Mutating a nanobody against an antibiotic biosynthesis monooxygenase

The target is an antibiotic biosynthesis monooxygenase from Flavobacteriaceae.

Target sequence: MKHVFVPYKVKPDAVETVKVIIGKFISEIKKNEPGTLFYRSFQEEDNPTSFVHIMAFSNEEAENLHKQSGYCRGFTDVLYPLCTVMPKPVSYLEIN

Starting nanobody binder, numbered sequentially along the chain: QVQLVESGGGLVQAGDSLRVSCAGSGFTFSASLLGWFRQAPGKEREFVASILPTGSTHYADSVRGRFTISRDNAESMMYLQMNSLKPEDTAVYYCAALDLSTSGSSGSGFVLYWGQGTQVTVSS

This is the structural model for those sequences.
Amino acid sequence: MKHVFVPYKVKPDAVETVKVIIGKFISEIKKNEPGTLFYRSFQEEDNPTSFVHIMAFSNEEAENLHKQSGYCRGFTDVLYPLCTVMPKPVSYLEIN
Amino acid sequence: QVQLVESGGGLVQAGDSLRVSCAGSGFTFSASLLGWFRQAPGKEREFVASILPTGSTHYADSVRGRFTISRDNAESMMYLQMNSLKPEDTAVYYCAALDLSTSGSSGSGFVLYWGQGTQVTVSS
């Protein structure tokens, strides 16, 4: 199981647009990625321009399918111009 | 088939106004996030403006207060009204669309569609 956290920040007046495209992106993941065990997006309560995506993949193959999808590319193409701090994926090991 | 066709570009003087248009077909225009991007020679394509199906807009800082994006869902048209034009606004202007309606299993619902571009040249 692979755990990934992706923090980033967006331009203040892009927040509404970013929330809309996040919803569409998560919808694509739910329809197309059975190997993505969960994909959740969060906005910081006190810093509305700060976001983090938290996800888990069953294995490396599932992660590669996600990263190579056309909708992932489409999402990054729309998101990246709106960012003030670029997304930085960080992989984590779960402590049991 | 998805088509986005820009028109209305041209040569104008600094301080002038110009309106560019984008005609969309082959997708659910009224349920789409629409936008304008531009690319100057030797530079990367940059965001200009966007408009949600709700009518909510977002602008790049460099154009805020001078440019106005709008949409006409009945005619499947998007517009960019460019006022107080500067030589720095010289670029090829591209319309773009993201259909927010539900996609199929191929992931086609998050495909950013692009027009061919229209040239805007602002002389000093």

Every structure here is modelled, and every effect on binding is a prediction rather than a measurement.

Problem: What consequence does mutating binder Leu112 to Phe have for predicted binding?

Solution: Binding becomes much weaker. Leu112, in CDR3, rests against Val78 on a target helix. With Phe, the binder has no reliable placement, so there are no new contacts to explain the loss. The starting design remains the baseline.

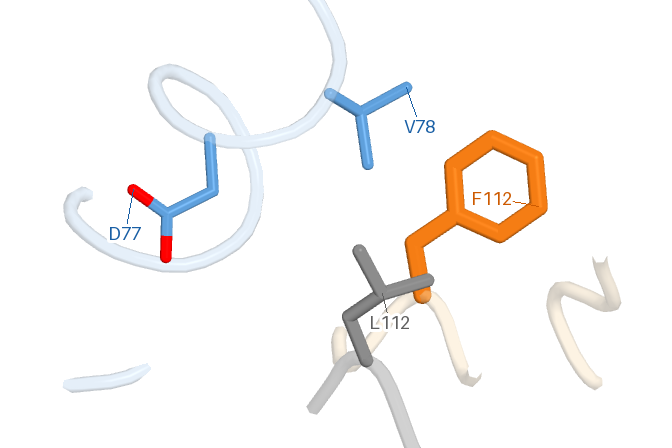
Leu112 to Phe near target Asp77 and Val78, with the old side chain gray, the new one orange and target residues blue. Each close-up shows one of several predicted models, with close polar atoms joined by dashes; some don't hold up in repeat predictions, and the text doesn't count them.

Problem: Is the Leu52 to Lys variant predicted to bind the target more strongly?

Solution: No, it appears to bind far more weakly. Leu52, in CDR2, lies against target Glu16 and Val20. Lys could in principle pair with the glutamate, but no convincing complex emerges, which suggests that nonpolar contact matters more here.

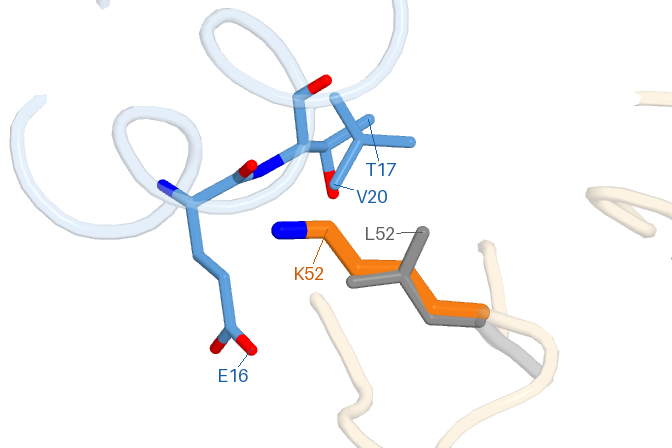
Leu52 to Lys, laid onto the baseline pose, beside target Glu16, Thr17 and Val20.

Problem: Would Phe110 to Leu with Leu112 to Pro tighten or loosen the modelled grip on the target?

Solution: Neither, likely, and the baseline stays. Phe110, in CDR3, nestles among target Ile21, Lys24, Phe25, Tyr71, Gly74, Phe75 and Val78, a largely hydrophobic pocket between helices. Leu keeps most of these partners but loses Gly74 and Val78, while Pro112 only grazes target Gly74. The binder also shifts, bringing its Leu33 to target Val78 and its Phe37 to target Asp77, which may offset the losses.

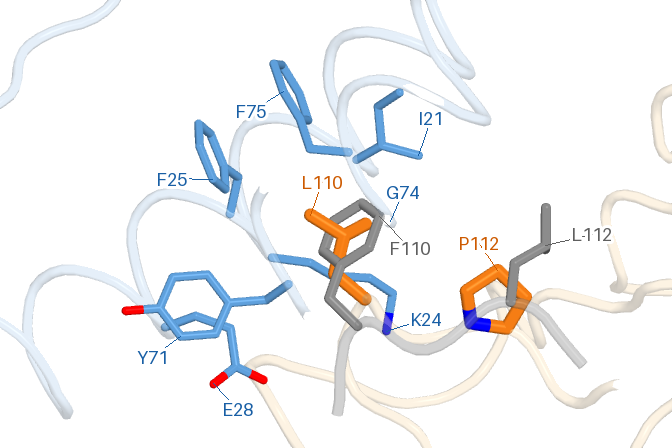
Phe110 to Leu and Leu112 to Pro, with target residues including Ile21, Phe25, Tyr71 and Phe75.

Problem: Is predicted binding preserved with Thr54 to Lys, Ser56 to Pro and Leu100 to Phe?

Solution: No, it is greatly reduced. In the baseline's CDR2, Thr54 brushes target Glu16 and Ser56 hydrogen bonds to it, while Leu100 in CDR3 meets target Val20. Pro removes the bonding hydroxyl and restricts the backbone, but this design cannot be placed reliably and any of the mutations could be responsible.

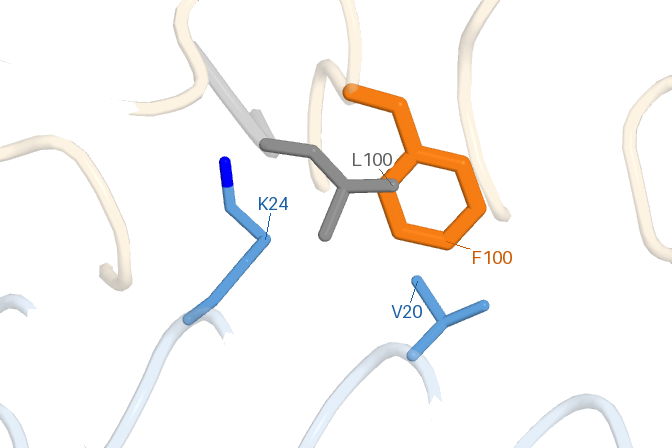
Leu100 to Phe beside target Val20 and Lys24.

Problem: What do Tyr59 to Lys, Thr102 to Ser and Leu112 to Arg do to predicted binding?

Solution: Binding becomes stronger, and all three mutations enter the baseline. Neither Lys59 in CDR2 nor Ser102 in CDR3 touches the target steadily. Arg112 trades packing against target Val78 for a light touch on Asp77 and Val78, where its positive charge may suit the aspartate. Elsewhere, binder Thr54 gains a hydrogen bond to target Glu16, and binder Phe47 leaves target Leu82. No single mutation can take the credit.

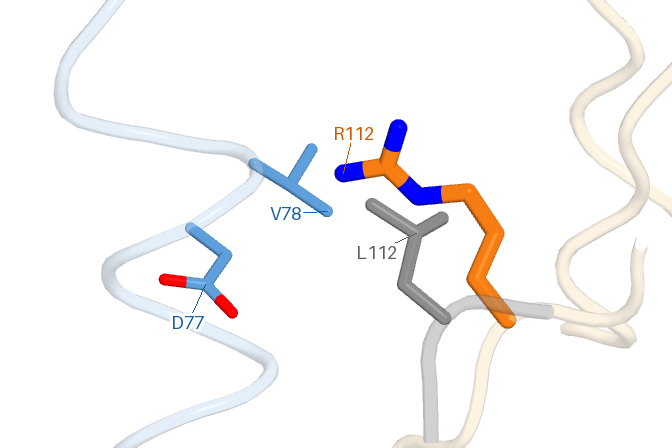
Leu112 to Arg beside target Asp77 and Val78.

Problem: Is the Arg112 to Phe variant predicted to bind more strongly than this new baseline?

Solution: No, it appears to bind more weakly. Phe restores packing against target Val78, but the charge near target Asp77 goes, as does the bond from binder Thr54 to target Glu16. More hydrophobic contact here apparently does not replace what Arg offers.

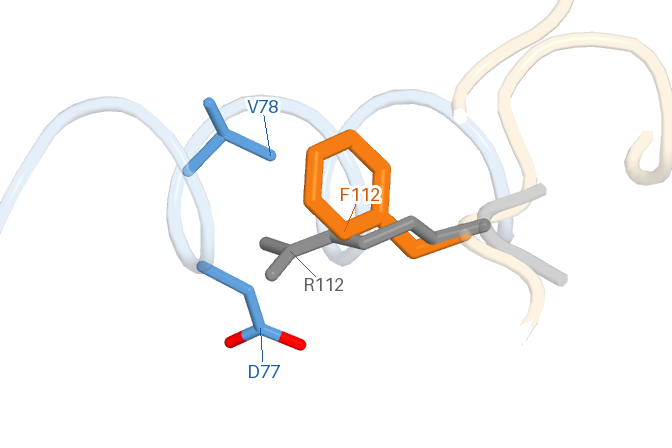
Arg112 to Phe beside target Asp77 and Val78.

Problem: Would Leu98 to Trp with Arg112 to Lys tighten or loosen the predicted grip?

Solution: Loosen it greatly. Leu98, in CDR3, only skims target Ile21 and Lys24, and the variant finds no dependable pose. Since Lys keeps the charge at 112, crowding by the bulky Trp is plausible, though neither mutation is tested alone.

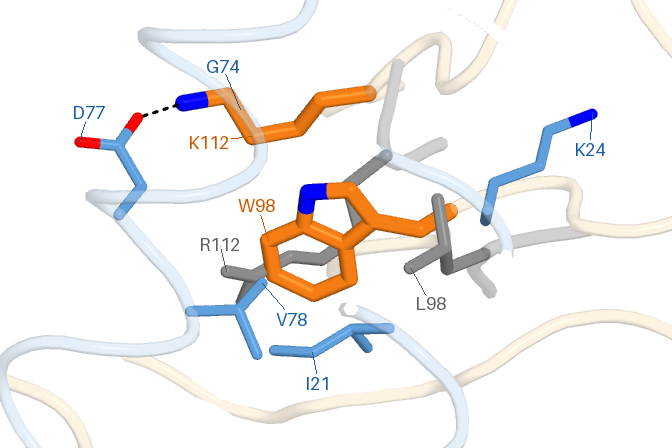
Leu98 to Trp and Arg112 to Lys, with target Ile21, Lys24, Gly74, Asp77 and Val78.

Problem: Is modelled binding preserved in the Gly109 to Asp variant?

Solution: No, it falls sharply. Gly109, in CDR3, lightly touches target Glu28, Gly70 and Tyr71. Asp presses against target Gly70, but it may also be repelled by Glu28 or strain a backbone shape that glycine adopts easily.

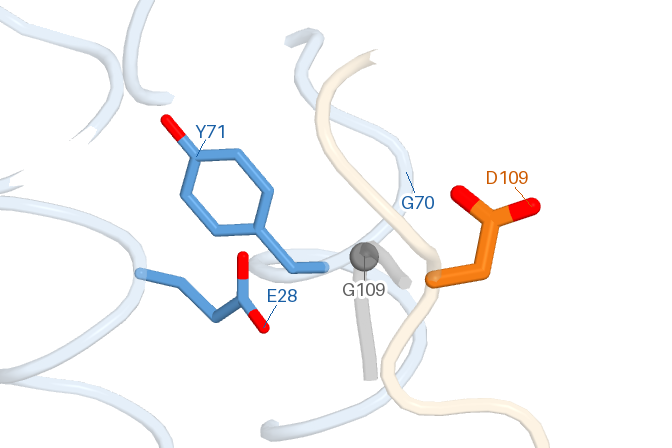
Gly109 to Asp among target Glu28, Gly70 and Tyr71.

Problem: What consequence do Leu52 to Asn and Arg112 to Thr have for predicted binding?

Solution: Binding becomes much weaker. Leu52 fits against target Glu16, Thr17 and Val20, which the polar Asn hardly reaches, and Thr112 keeps only faint contact with target Val78. Hydrogen bonds from binder Thr54 and Ser56 to target Glu16 disappear, along with one from the binder's Asp99 backbone to target Lys24. Leu52 may help seat CDR2, consistent with the earlier Lys result, but losing Arg112 could also contribute.

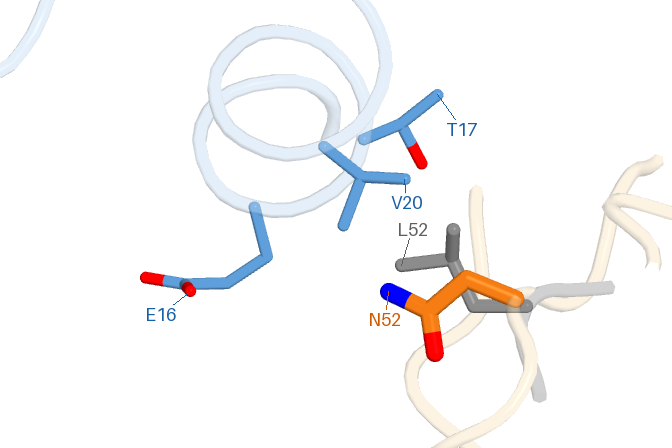
Leu52 to Asn beside target Glu16, Thr17 and Val20.

Problem: Is the design with Phe110 to Leu and Arg112 to Tyr predicted to bind more strongly?

Solution: No, it appears to bind more weakly. Leu110 stays in the pocket but gives up target Tyr71, Gly74 and Val78, while Tyr112 settles against target Asp77 and Val78. The binder shifts, drawing its Leu52 off target Glu16 and Thr17 and putting its Arg45 near the like-charged target Arg73. Poorer pocket filling, repulsion and the loss of Arg112 may each play a part.

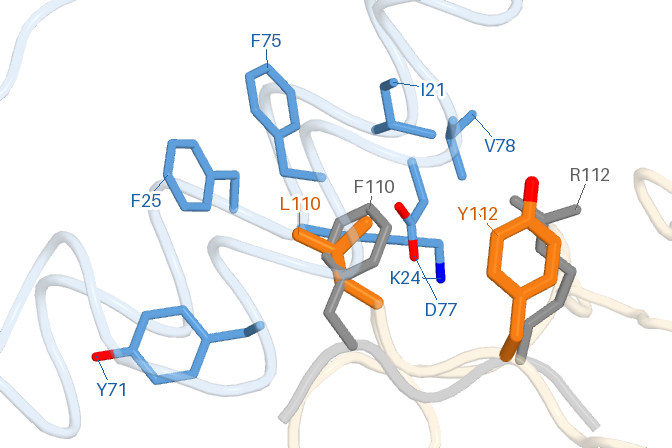
Phe110 to Leu and Arg112 to Tyr, with target residues including Phe25, Tyr71, Phe75 and Asp77.

Problem: Would Leu100 to Met with Gly109 to Arg tighten or loosen the computed grip?

Solution: Loosen it severely. Leu100 leans on target Val20 and Lys24 in the baseline, whereas the variant has no trustworthy placement. Both charges at binder position 109 have now accompanied large losses, hinting at a need for glycine's size or flexibility, although Met may share the blame.

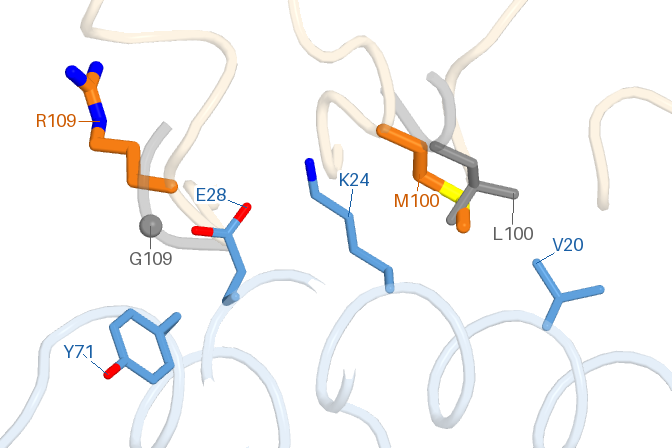
Leu100 to Met and Gly109 to Arg, with target Val20, Lys24, Glu28 and Tyr71.

Problem: Is predicted binding preserved with Leu98 to Glu, Ser102 to Thr and Phe110 to Ile?

Solution: No, it is greatly reduced, and the bound arrangement is uncertain. Glu puts a charge where Leu98 skimmed target Ile21 and Lys24, and Ile takes the aromatic ring out of the pocket. Ser102 has no steady contact to lose. This design alone cannot separate the effects.

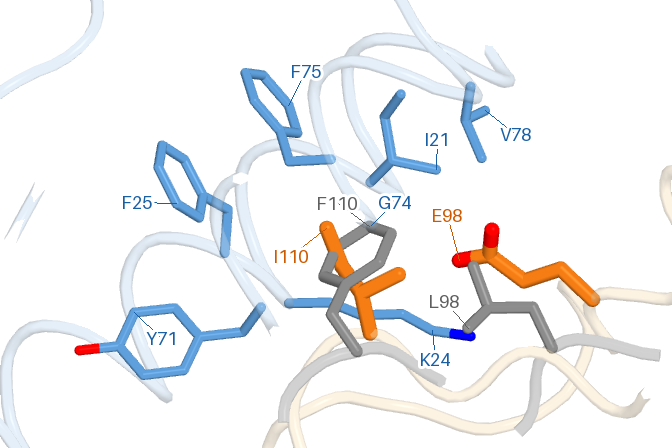
Phe110 to Ile and Leu98 to Glu, with target residues including Ile21, Lys24, Phe25 and Phe75.

Problem: What consequence does Asp99 to Tyr have for modelled binding?

Solution: Binding becomes much weaker. Asp99, in CDR3, hydrogen bonds to target Lys24 through its backbone. Tyr has the same backbone atoms yet yields no credible complex, so the small acidic side chain may support the loop's shape or complement the lysine's charge.

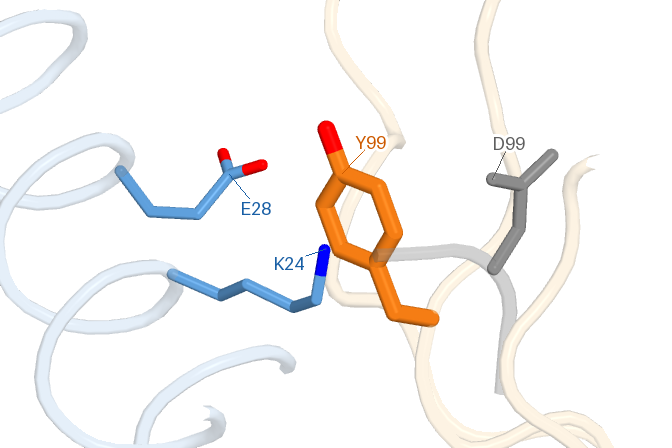
Asp99 to Tyr near target Lys24 and Glu28.

Problem: Is Phe110 to Ile, on its own, predicted to strengthen binding?

Solution: No, it appears to weaken it greatly. Phe110 contacts the aromatic target residues Phe25, Tyr71 and Phe75, and with Ile the binder no longer docks convincingly. Leu could occupy this pocket in earlier designs, so shape probably matters: Ile branches next to the backbone and may fit poorly despite being hydrophobic.

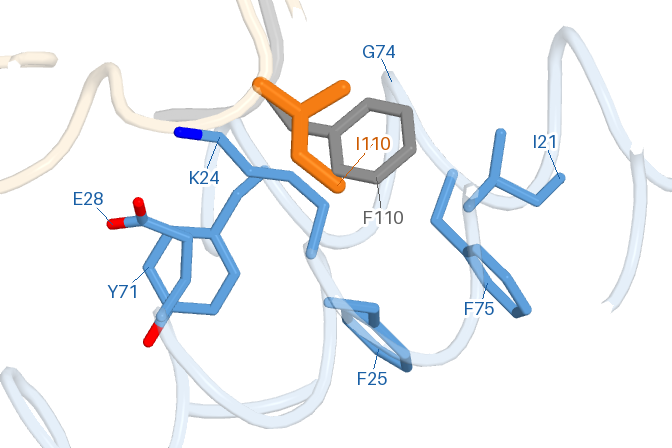
Phe110 to Ile, with target residues including Ile21, Phe25, Tyr71 and Phe75.

Problem: Would Thr54 to Ser with Ser102 to Thr tighten or loosen the predicted grip?

Solution: Tighten it, and both mutations join the baseline. Ser54 only brushes target Glu16, losing the hydrogen bond Thr made. However, the restored Thr102 makes a backbone hydrogen bond to target Lys24, and binder Gly104 gains one to target Glu28. A better-seated CDR3 may outweigh the loss in CDR2, though neither mutation is isolated.

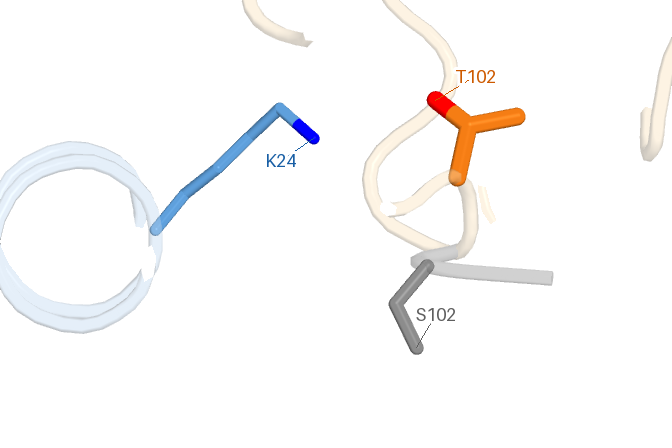
Ser102 to Thr near target Lys24, with the old binder laid onto the new pose.

Problem: Is computed binding preserved with Leu33 to Tyr and Asp99 to Glu?

Solution: No, it drops steeply. Leu33, in CDR1, sits against target Thr17, and the Asp99 backbone bonds to target Lys24. Both replacements are larger and may crowd their surroundings, but without a reliable pose the cause stays open.

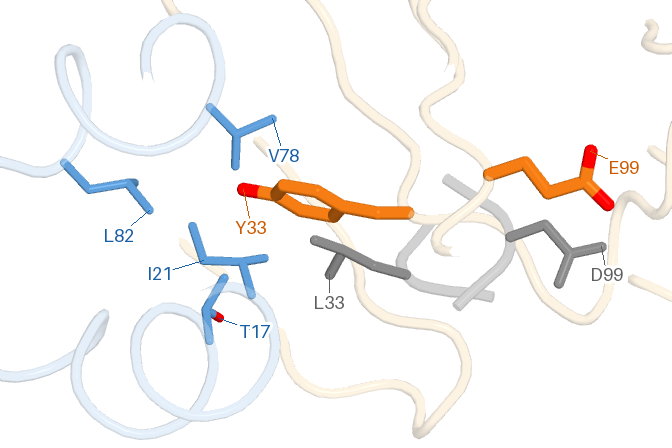
Leu33 to Tyr and Asp99 to Glu, with target Thr17, Ile21, Val78 and Leu82.

Problem: What do His58 to Tyr, Gly107 to Leu and Arg112 to Leu do to predicted binding?

Solution: Binding becomes much weaker. In CDR2, Tyr58 keeps histidine's contacts with target Lys11, Asp13 and Ala14, hydrogen bonds to Lys11 instead of Asp13, and reaches Leu82. Leu112, like Arg in this baseline, lies against target Val78. Leu107 loses glycine's backbone bond with target Tyr71, and binder residues 102 to 104 lose their bonds to target Lys24, Lys31 and Glu28, although binder Ser101 gains one to Lys24. A disturbed CDR3 is a plausible cause.

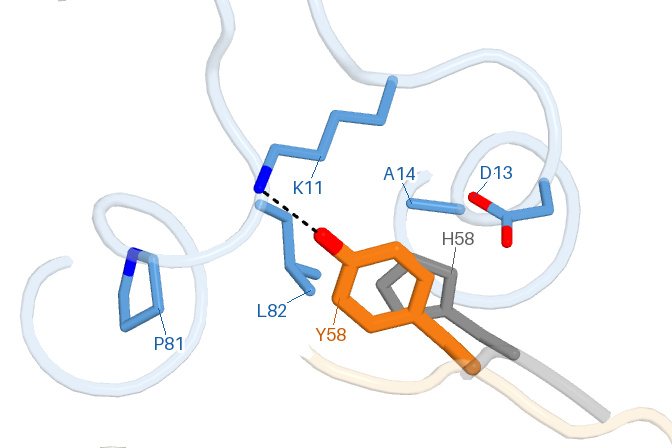
His58 to Tyr among target Lys11, Asp13, Ala14, Pro81 and Leu82.

Problem: Is the His58 to Phe variant predicted to bind the target more strongly?

Solution: Yes, it appears to, and it becomes the baseline. Phe gives up target Lys11 and the hydrogen bond to Asp13, but stays against Asp13 and Ala14 and adds Leu82. A nonpolar ring probably suits the alanine and leucine. CDR3 adjusts too: binder Leu100 now meets target Lys24, and the Ser101 and Gly107 backbones bond to that lysine in place of Thr102. Binder Leu33 and Ser103 release target Thr17 and Lys31, respectively.

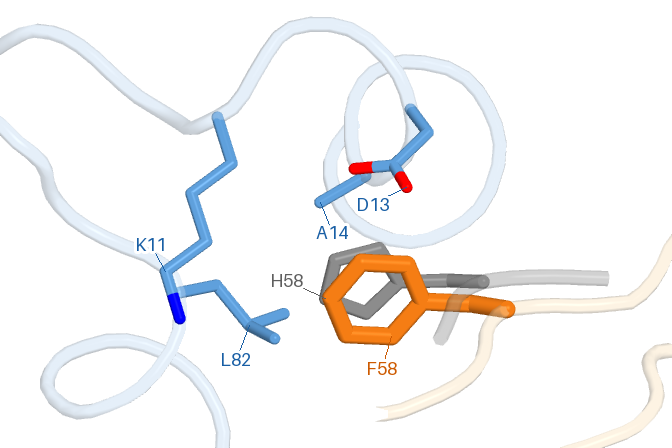
His58 to Phe among target Lys11, Asp13, Ala14 and Leu82.

Problem: Would Ser54 to Asp, Ser103 to Val and Ser108 to His tighten or loosen the modelled grip?

Solution: Loosen it greatly. In this baseline Ser54 hydrogen bonds to target Glu16, so Asp could bring like charges together. In CDR3, Ser103 has no steady partner and Ser108 just grazes target Lys24 and Glu28. The variant cannot be positioned with confidence, leaving repulsion as only one possible cause.

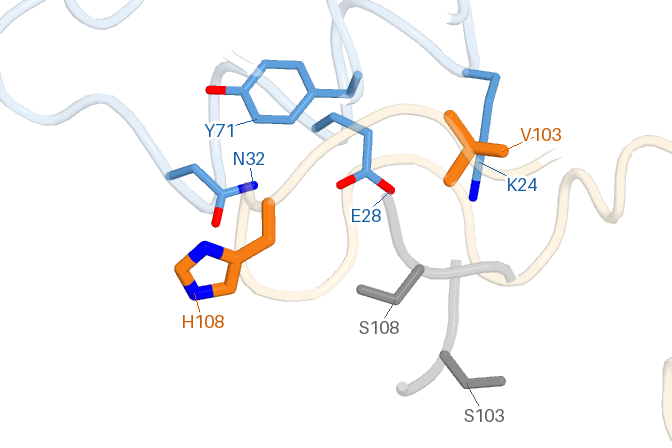
Ser103 to Val and Ser108 to His, laid onto the baseline pose, with target Lys24, Glu28, Asn32 and Tyr71.

The best design overall carries Thr54 to Ser, His58 to Phe, Tyr59 to Lys and Leu112 to Arg, with position 102 back at its original Thr. Its interface is modelled confidently, and it is predicted to bind far better than the start.

Final sequence: QVQLVESGGGLVQAGDSLRVSCAGSGFTFSASLLGWFRQAPGKEREFVASILPSGSTFKADSVRGRFTISRDNAESMMYLQMNSLKPEDTAVYYCAALDLSTSGSSGSGFVRYWGQGTQVTVSS

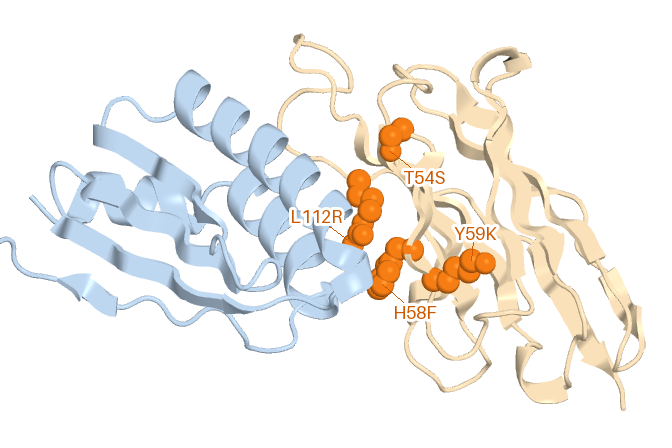
The final complex, with the target pale blue, the binder pale orange and side chains that differ from the start as orange spheres.

The predictions favor a binder that sets hydrophobic side chains against the target's helices: Phe110 in the pocket around target Ile21, Phe25, Tyr71 and Phe75, Leu52 and Leu100 against target Val20, and Phe58 against target Ala14 and Leu82. Polar contacts surround these. The small hydroxyl side chains of binder Ser54 and Ser56 bond to target Glu16, binder framework Arg64 forms a salt bridge with target Asp13, and the CDR3 backbone at Ser101, Gly107 and Gly109 bonds to target Lys24 and Glu28. At binder position 112, near target Asp77, Arg is favored over Phe.

Single mutations argue against Lys at binder position 52, Tyr at 99, Asp at 109 and Ile at 110. Combined mutations suggest, less firmly, keeping Gly107 and avoiding charge at 54, Pro at 56 and extra bulk at 33 or 98.